Nanobody variants against a DUF3617 family protein

The target is a DUF3617 family protein from Erythrobacteraceae, possibly a single domain of it.

Target sequence: MVRERAVRLAFAAAAAFFAMSWPVAAQAPELAMLDQLDKGNWQLRLRTDGSQRSICVRTGRELIQIRHRQSGCSHFVVQDEPNEVTVQYTCRGDGYGRTTIRREGNALVQIRSQGIQGGAPFSLEGEARRTGAC

Starting nanobody, numbered sequentially along the chain: QVQLQESGGGLVQAGGSLRLSCAASGTISRILFMGWYRQAPGKEREFVAAILSDGFIFYADSVKGRFTISRDNAKNTVYLQMNSLKPEDTAVYYCAVLVRGPGTPKQKLYWGQGTQVTVSS

In silico complex, binder last:
């Protein structure tokens, strides 16, 4: 009786500790797929309007706010998988975005981004490819 | 061409409810975004709620918990259930739909004519 109760309490405590350290732990690799991307100059080519632009990628997170180019927006990770991440961001006073980045290689990603900027909806699709050094 | 028809507006007492509808018709290839905006007299049009093509939903902070957006894809119709209405919700409510044409990356934003919502004290 006492040994069974002690074992159950120890198991319950271990389970609680295990649950508390997973998956809400701040130490989990956040957006590790973006850390794997090659550093340098990347060309973003939007299929939606044919436009192109260069982005200097240092952390990979430069690819999240492709419509909202200001700093200071909050980010919330919605999906964080080895080859695909989704981040929702809020730029107080200028809207919101939800960006999905799918890795096809360390120098090539597919990007989709939808949201609101300045009260207007946007929906972007494109490809970003590393082209050289910044 | 896409036509948008809003309905469901009207006069309601504070604390009441209304349900807006917006039906999209015409030449519709792919809907990327369906949403609601509102404009009070003398103010800029502001975002209220939207549903994206993948089903993800955005709400303005001022309406979270009181308003619910939903969609019937078979009817190309978006709804806004407005509960716990306040006088500051008084505005013309506009449906907005972003559409991509067939065989093209080009997009076009369509607006409804608007429907008046008036919330009395």
């Amino acid at each position: 009786m006492v040994r069974e109760r002690a074992v159950r309490l120890a198991f319950a405590a271990a389970a609680a500790f295990f649950a508390m350290s997973w998956p809400v732990a701040a130490q989990a690799p956040e957006l590790a797929m973006l850390d794997q991307l090659d550093k340098g100059n990347w060309q973003l080519r939007l299929r939606t309007d044919g436009s192109q632009r260069s982005i200097c990628v240092r952390t990979g997170r430069e690819l999240i706010q492709i419509r909202h180019r200001q700093s200071g927006c909050s980010h919330f990770v919605v999906q964080d998988e080895p080859n695909e991440v989704t981040v929702q961001y809020t730029c107080r006073g200028d809207g919101y975005g939800r960006t999905t980045i799918r890795r096809e290689g360390n120098a090539l990603v597919q990007i989709r981004s939808q949201g609101i900027q300045g009260g207007a909806p946007f929906s972007l699709e494109g490809e970003a490819r590393r082209t050289g050094a910044c | 061409q896409v036509q948008l028809q809003e309905s469901g507006g009207g006069l309601v007492q504070a604390g009441g409810s209304l349900r807006l509808s917006c039906a999209a018709s015409g030449t519709i290839s792919r809907i990327l975004f369906m949403g609601w905006y509102r404009q009070a007299p003398g103010k800029e049009r502001e975002f209220v709620a939207a549903i994206l093509s993948d089903g993800f939903i955005f709400y303005a902070d001022s309406v979270k918990g009181r308003f619910t957006i939903s969609r019937d894809n078979a009817k190309n119709t978006v709804y806004l259930q407005m509960n716990s209405l306040k006088p500051e919700d008084t505005a013309v409510y506009y449906c907005a739909v972003l559409v991509r044409g067939p065989g093209t990356p080009k997009q076009k934003l369509y607006w409804g004519q608007g429907t008046q919502v008036t919330v009395s004290s």

Every structure and binding outcome here is a prediction from a modelled interface, not a measurement.

1. Q: Binder L98, in CDR3, grazes target F122 and S123. What does L98D do to the starting design? A: It ranks far worse, and the calculation cannot place the binder with confidence. A charge is probably costly beside this nonpolar patch. The starting design remains the current lead.

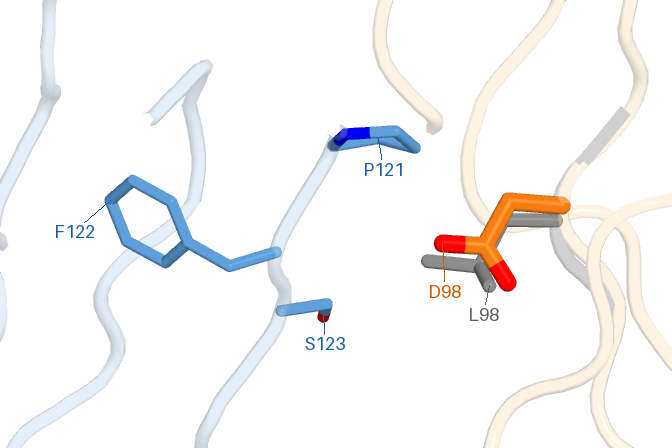
L98D near target P121, F122 and S123, with the old side chain gray, the new one orange and target residues blue. Dashes in these pictures mark polar contacts in a single prediction; the description keeps to bonds found in a majority of the models.

2. Q: Binder P105, in CDR3, rests against target loop residue T48. How does P105G fare? A: It ranks about the same and is not kept. Glycine only brushes T48, suggesting that this contact contributes little.

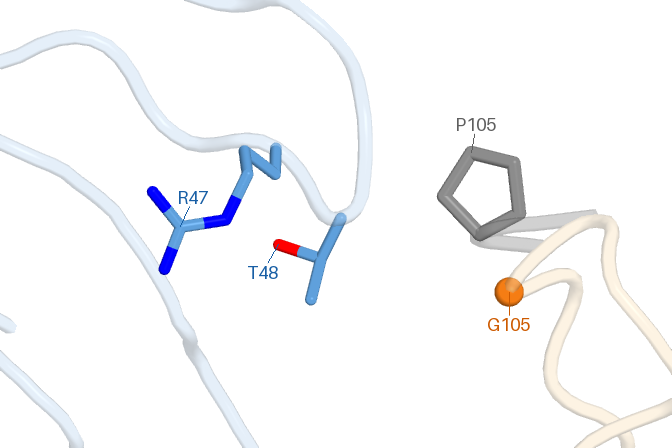
P105G beside target R47 and T48.

3. Q: Binder Q107, in CDR3, hydrogen-bonds to the backbone of target S123. What follows from Q107R? A: The variant is inferior by the score and is dropped. Arginine keeps that bond and adds another to S123, contact with target T48 and a salt bridge to target E125. However, binder L32 loses S123 and binder S53 loses its hydrogen bond to target Q114, so the local gains may come at the expense of the wider fit.

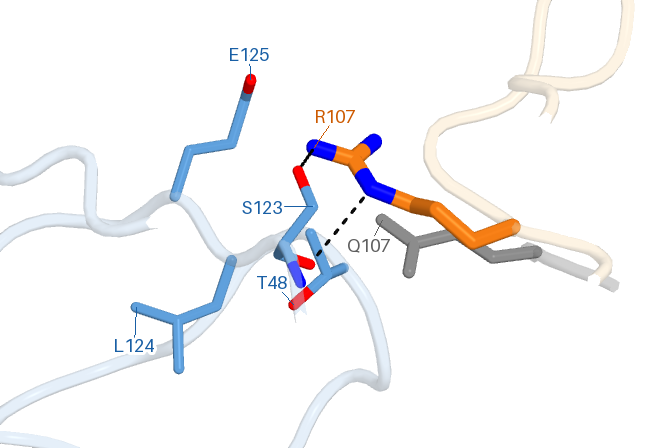
Q107R with target T48, S123, L124 and E125.

4. Q: Binder L52, in CDR2, lies against target strand residue Q114. How does L52T compare? A: It is predicted to bind better and becomes the current lead. Threonine keeps the contact and adds a hydrogen bond. Binder D54 gains a salt bridge to target R112, plus packing and a backbone hydrogen bond with Q114, while binder F56 leaves target Q88. A side chain branched close to the backbone may help CDR2 settle here.

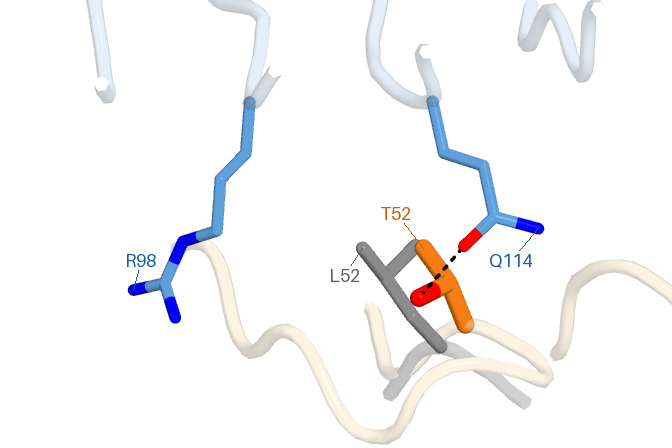
L52T near target R98 and Q114.

5. Q: Binder F33, in CDR1, contacts target I116 and P121. What is the effect of F33I? A: The modelled interface improves, and the mutation is carried forward. Isoleucine retains only P121, and binder D54 loses its Q114 contacts. Binder R30 is no longer close to the like-charged target R112, which may relieve repulsion, though the contacts do not fully explain the gain.

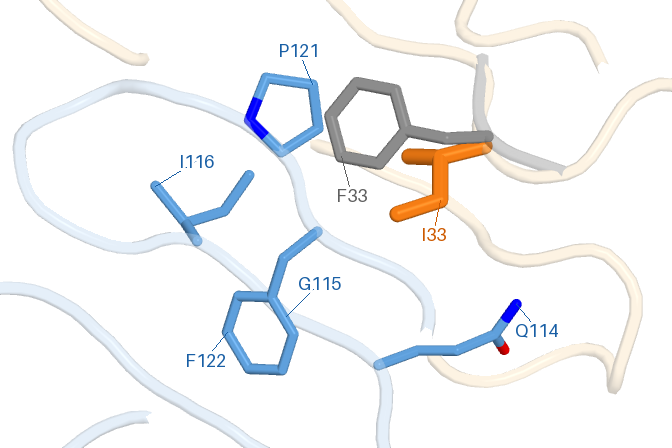
F33I among target Q114, G115, I116, P121 and F122.

6. Q: Binder F58, in CDR2, spans target Q88, Y96, G97, R98, Q114 and G115. What happens with F58E? A: The calculation strongly disfavors it, so F58 stays. Glutamate holds only Y96. Despite new packing by binder F56 and Q107, binder F47 loses Y96 and binder T52 loses its hydrogen bond to Q114. The broad ring probably covers these strands in a way a flexible acid cannot.

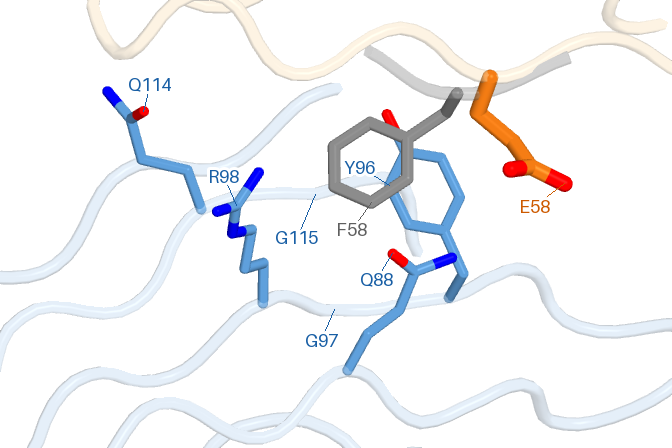
F58E with target Q88, Y96, G97, R98, Q114 and G115.

7. Q: Binder F56, in CDR2, leans on target R98. How does F56R rank? A: Far worse, with no reliable binding arrangement emerging, and it is discarded. A long, positively charged side chain is likely a poor neighbor for the target's arginine.

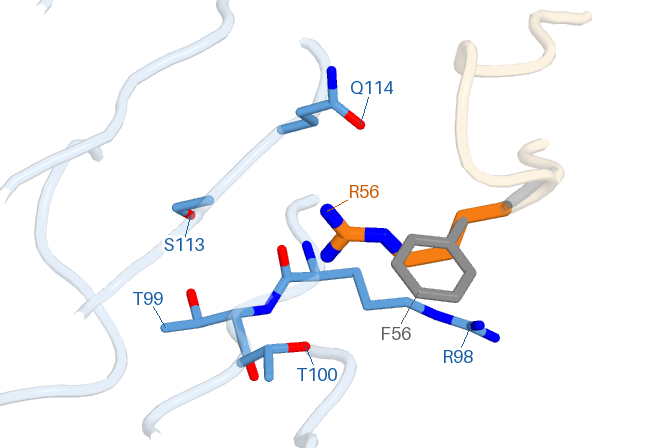
F56R laid onto the earlier design's pose, near target R98, T100 and Q114.

8. Q: Binder I57, in CDR2, makes glancing contact with target Q88. What comes of I57L? A: The ranking hardly moves, and I57 stays. Leucine has no lasting target contact, so this side chain appears to matter little to the interface.

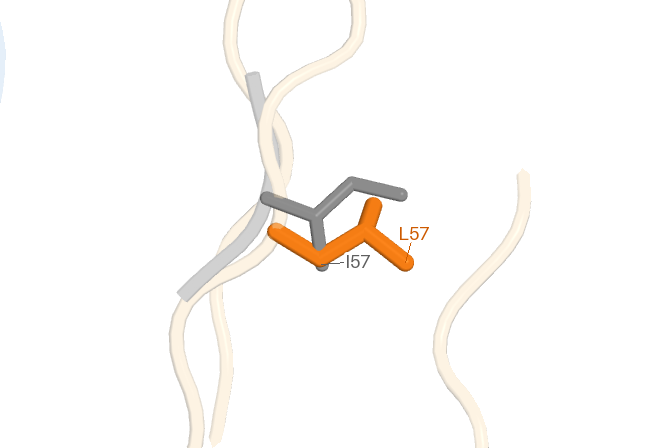
I57L, with no target residue close enough to be drawn.

9. Q: Binder S53, in CDR2, only skims target Q114 in the current lead. How does S53D perform? A: It is superior by the score and takes the lead. Aspartate forms a hydrogen bond to Q114, probably because its carboxylate is a good acceptor for the glutamine amide. Its charge may also suit nearby target R112, although no salt bridge from D53 is seen.

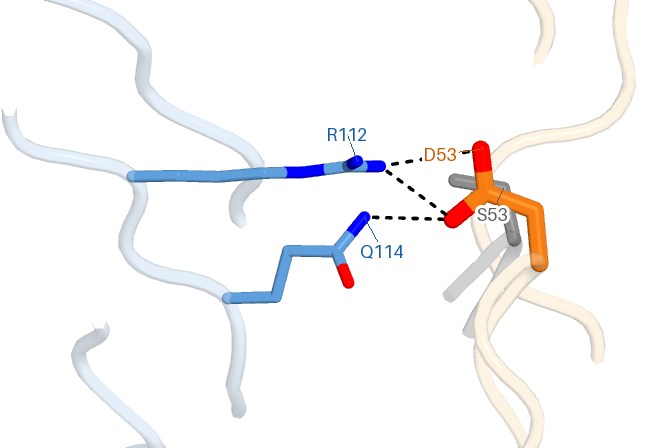
S53D beside target R112 and Q114.

10. Q: Binder L98 now sits against target P121 and F122. What does L98V do? A: Predicted binding is essentially unchanged, and L98 stays. Valine contacts P121 and S123. Elsewhere, binder L32, I33 and Y37 gain contacts along target Q114 to I116, while Y37 loses its hydrogen bond to target G119, binder D54 its salt bridge to R112, and binder F58 its contact with Q114. These shifts seem to cancel.

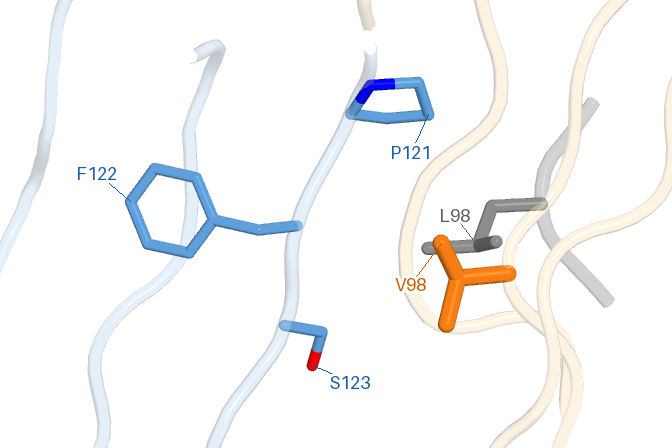
L98V with target P121, F122 and S123.

11. Q: Binder F56 still rests on target R98. What is the result of F56G? A: The calculation favors it, making it the current lead. Glycine scarcely reaches R98, but neighboring binder I57 gains a backbone hydrogen bond to target Q88. Removing the side chain may give the CDR2 backbone the room or flexibility to approach that strand.

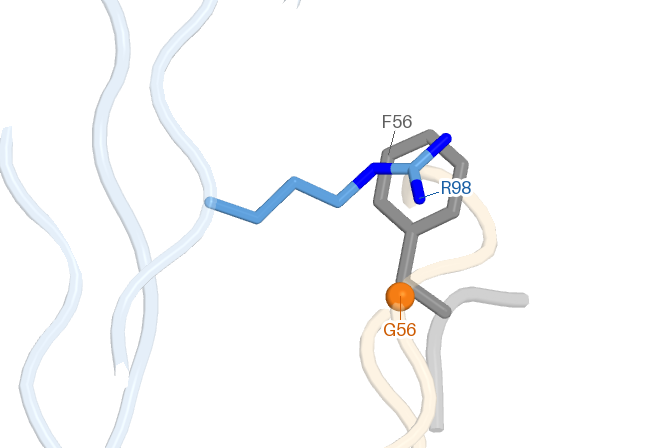
F56G next to target R98.

12. Q: Binder P105 continues to touch target T48. How does P105G fare in the current lead? A: It ranks level and is not adopted. Glycine makes no persistent contact with the target, again suggesting that the T48 contact is dispensable.

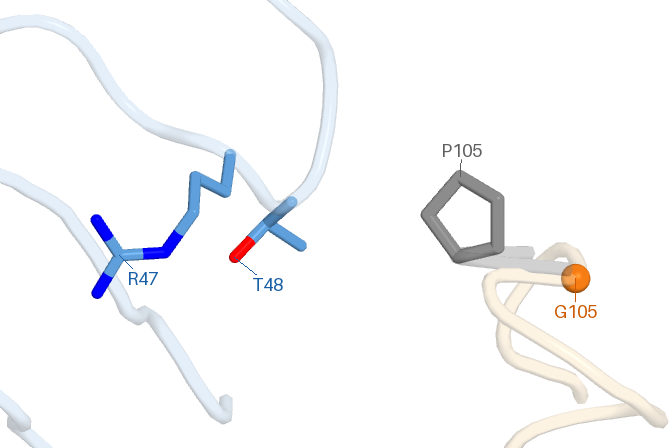
P105G near target R47 and T48.

13. Q: Binder T52 both lies against target Q114 and hydrogen-bonds to it. What follows from T52I? A: The two are about equal by the score, so T52 remains. Isoleucine gives up the hydrogen bond but touches Q114 and target R98, and binder D54 also reaches R98. The hydroxyl thus seems replaceable. Extra packing may compensate, or the branching shared by threonine and isoleucine may be what counts.

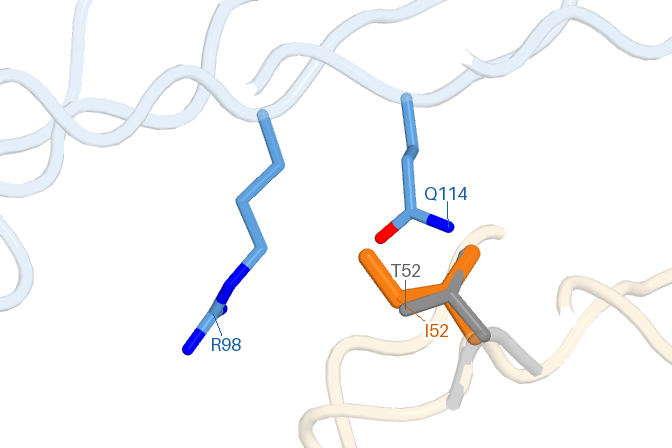
T52I with target R98 and Q114.

14. Q: Binder A50, in CDR2, just reaches target I116. How does A50L compare? A: It is predicted to bind worse and is set aside. Leucine makes fuller contact with I116, and binder L32 gains a backbone hydrogen bond to target Q114. These gains do not explain the decline, though the added bulk may strain the fit.

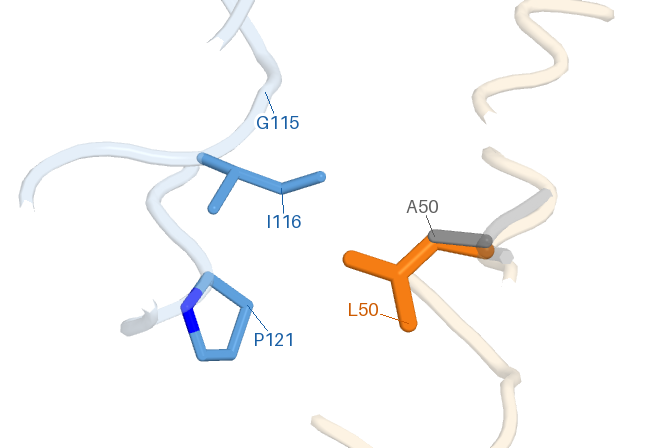
A50L near target G115, I116 and P121.

15. Q: Binder Y59, in CDR2, hydrogen-bonds through its backbone to target Y96. What is the effect of Y59E? A: The calculation shows no real preference, and Y59 stays. Glutamate keeps the same bond, as expected for a contact that does not use the side chain.

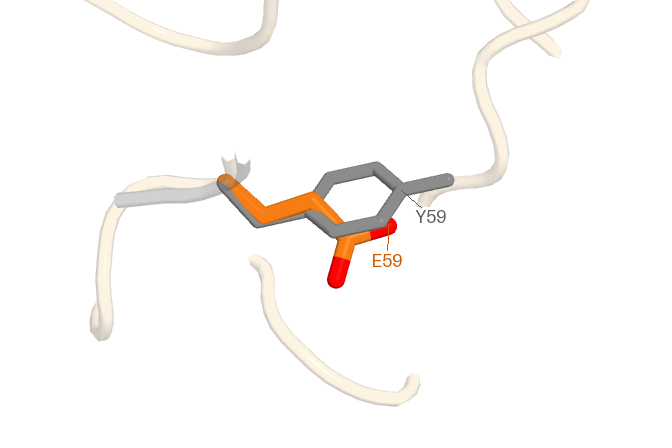
Y59E, with no target residue near enough to be drawn.

16. Q: Binder G56 is in faint contact with target R98. What happens with G56Q? A: The modelled interface deteriorates sharply, and G56 is retained. Glutamine meets R98 and hydrogen-bonds to it, but binder I57 loses its backbone bond to target Q88. Since glycine outranks phenylalanine, arginine and glutamine here, a close backbone approach probably matters more than contact with R98.

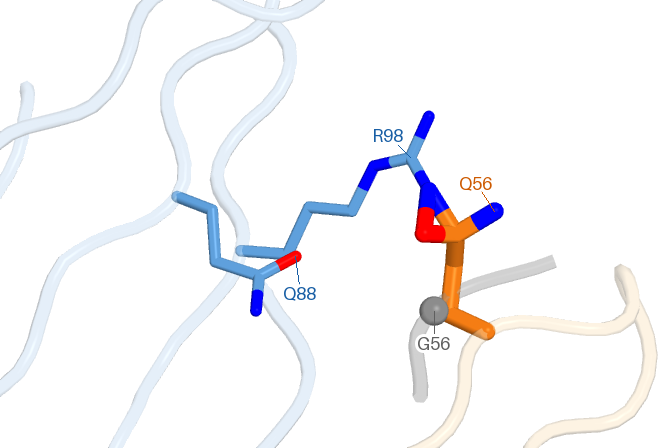
G56Q with target Q88 and R98.

17. Q: Binder L98 contacts target P121 and F122. How does L98F rank? A: About the same, so it is not carried forward. Phenylalanine touches the same residues. Given the valine and aspartate variants, nonpolar character appears more important here than size.

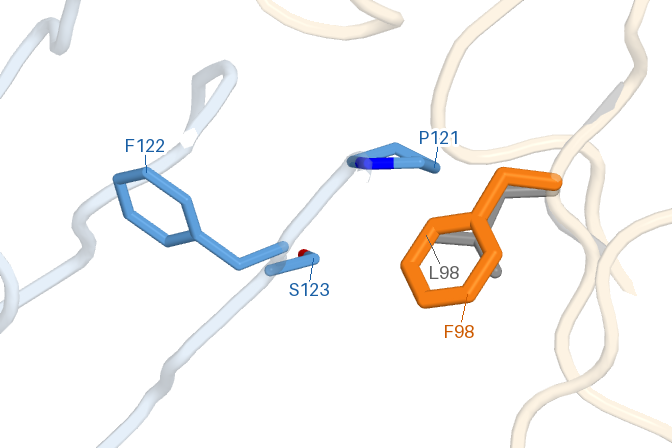
L98F beside target P121, F122 and S123.

The best design overall comes from variant 11 and carries F33I+L52T+S53D+F56G. It ranks far better than the starting design, and its interface is predicted with confidence.

Final nanobody: QVQLQESGGGLVQAGGSLRLSCAASGTISRILIMGWYRQAPGKEREFVAAITDDGGIFYADSVKGRFTISRDNAKNTVYLQMNSLKPEDTAVYYCAVLVRGPGTPKQKLYWGQGTQVTVSS

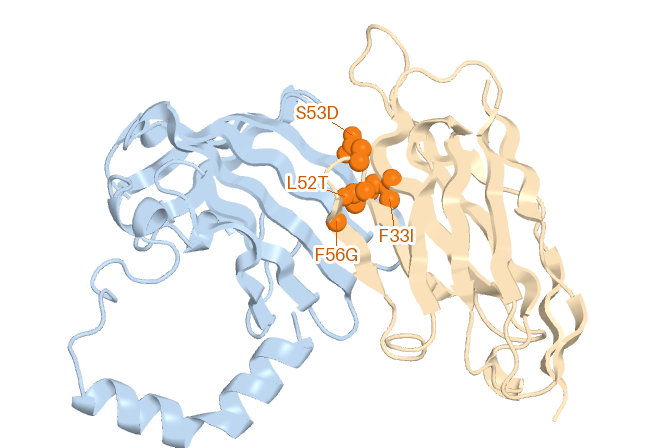
The whole final complex, with the target pale blue, the binder pale orange and the side chains that differ from the start as orange spheres.

For this target, the predictions favor a CDR2 that fits closely against the strands bearing Q88, Y96, R98 and Q114. Binder position 58 is best left aromatic, with F58 providing the broadest contact. Glycine is preferred at binder 56, apparently letting the backbone of I57 bond to target Q88, while the backbone at binder 59 bonds to target Y96. Target Q114 is well served by aspartate at binder 53 and by threonine or isoleucine at binder 52.

Around target I116, P121 and F122, the predictions favor nonpolar side chains: isoleucine over phenylalanine at binder 33, a small alanine at 50, and leucine, valine or phenylalanine at 98. Binder Q107 is preferred to arginine beside target S123. Other modelled contacts, not tested by mutation, join binder L32 to target S123, Y37 to target G119, F47 to target Y96 and I116, D61 to target R92, and L109 to target P121. Binder positions 57, 59 and 105 tolerate the replacements tried.

The calculations argue against an acid at binder 58 or 98, a long side chain at 56, extra bulk at 50 and arginine at 107. They also show that a mutation can add contacts and still rank worse, so each is best judged across the whole interface.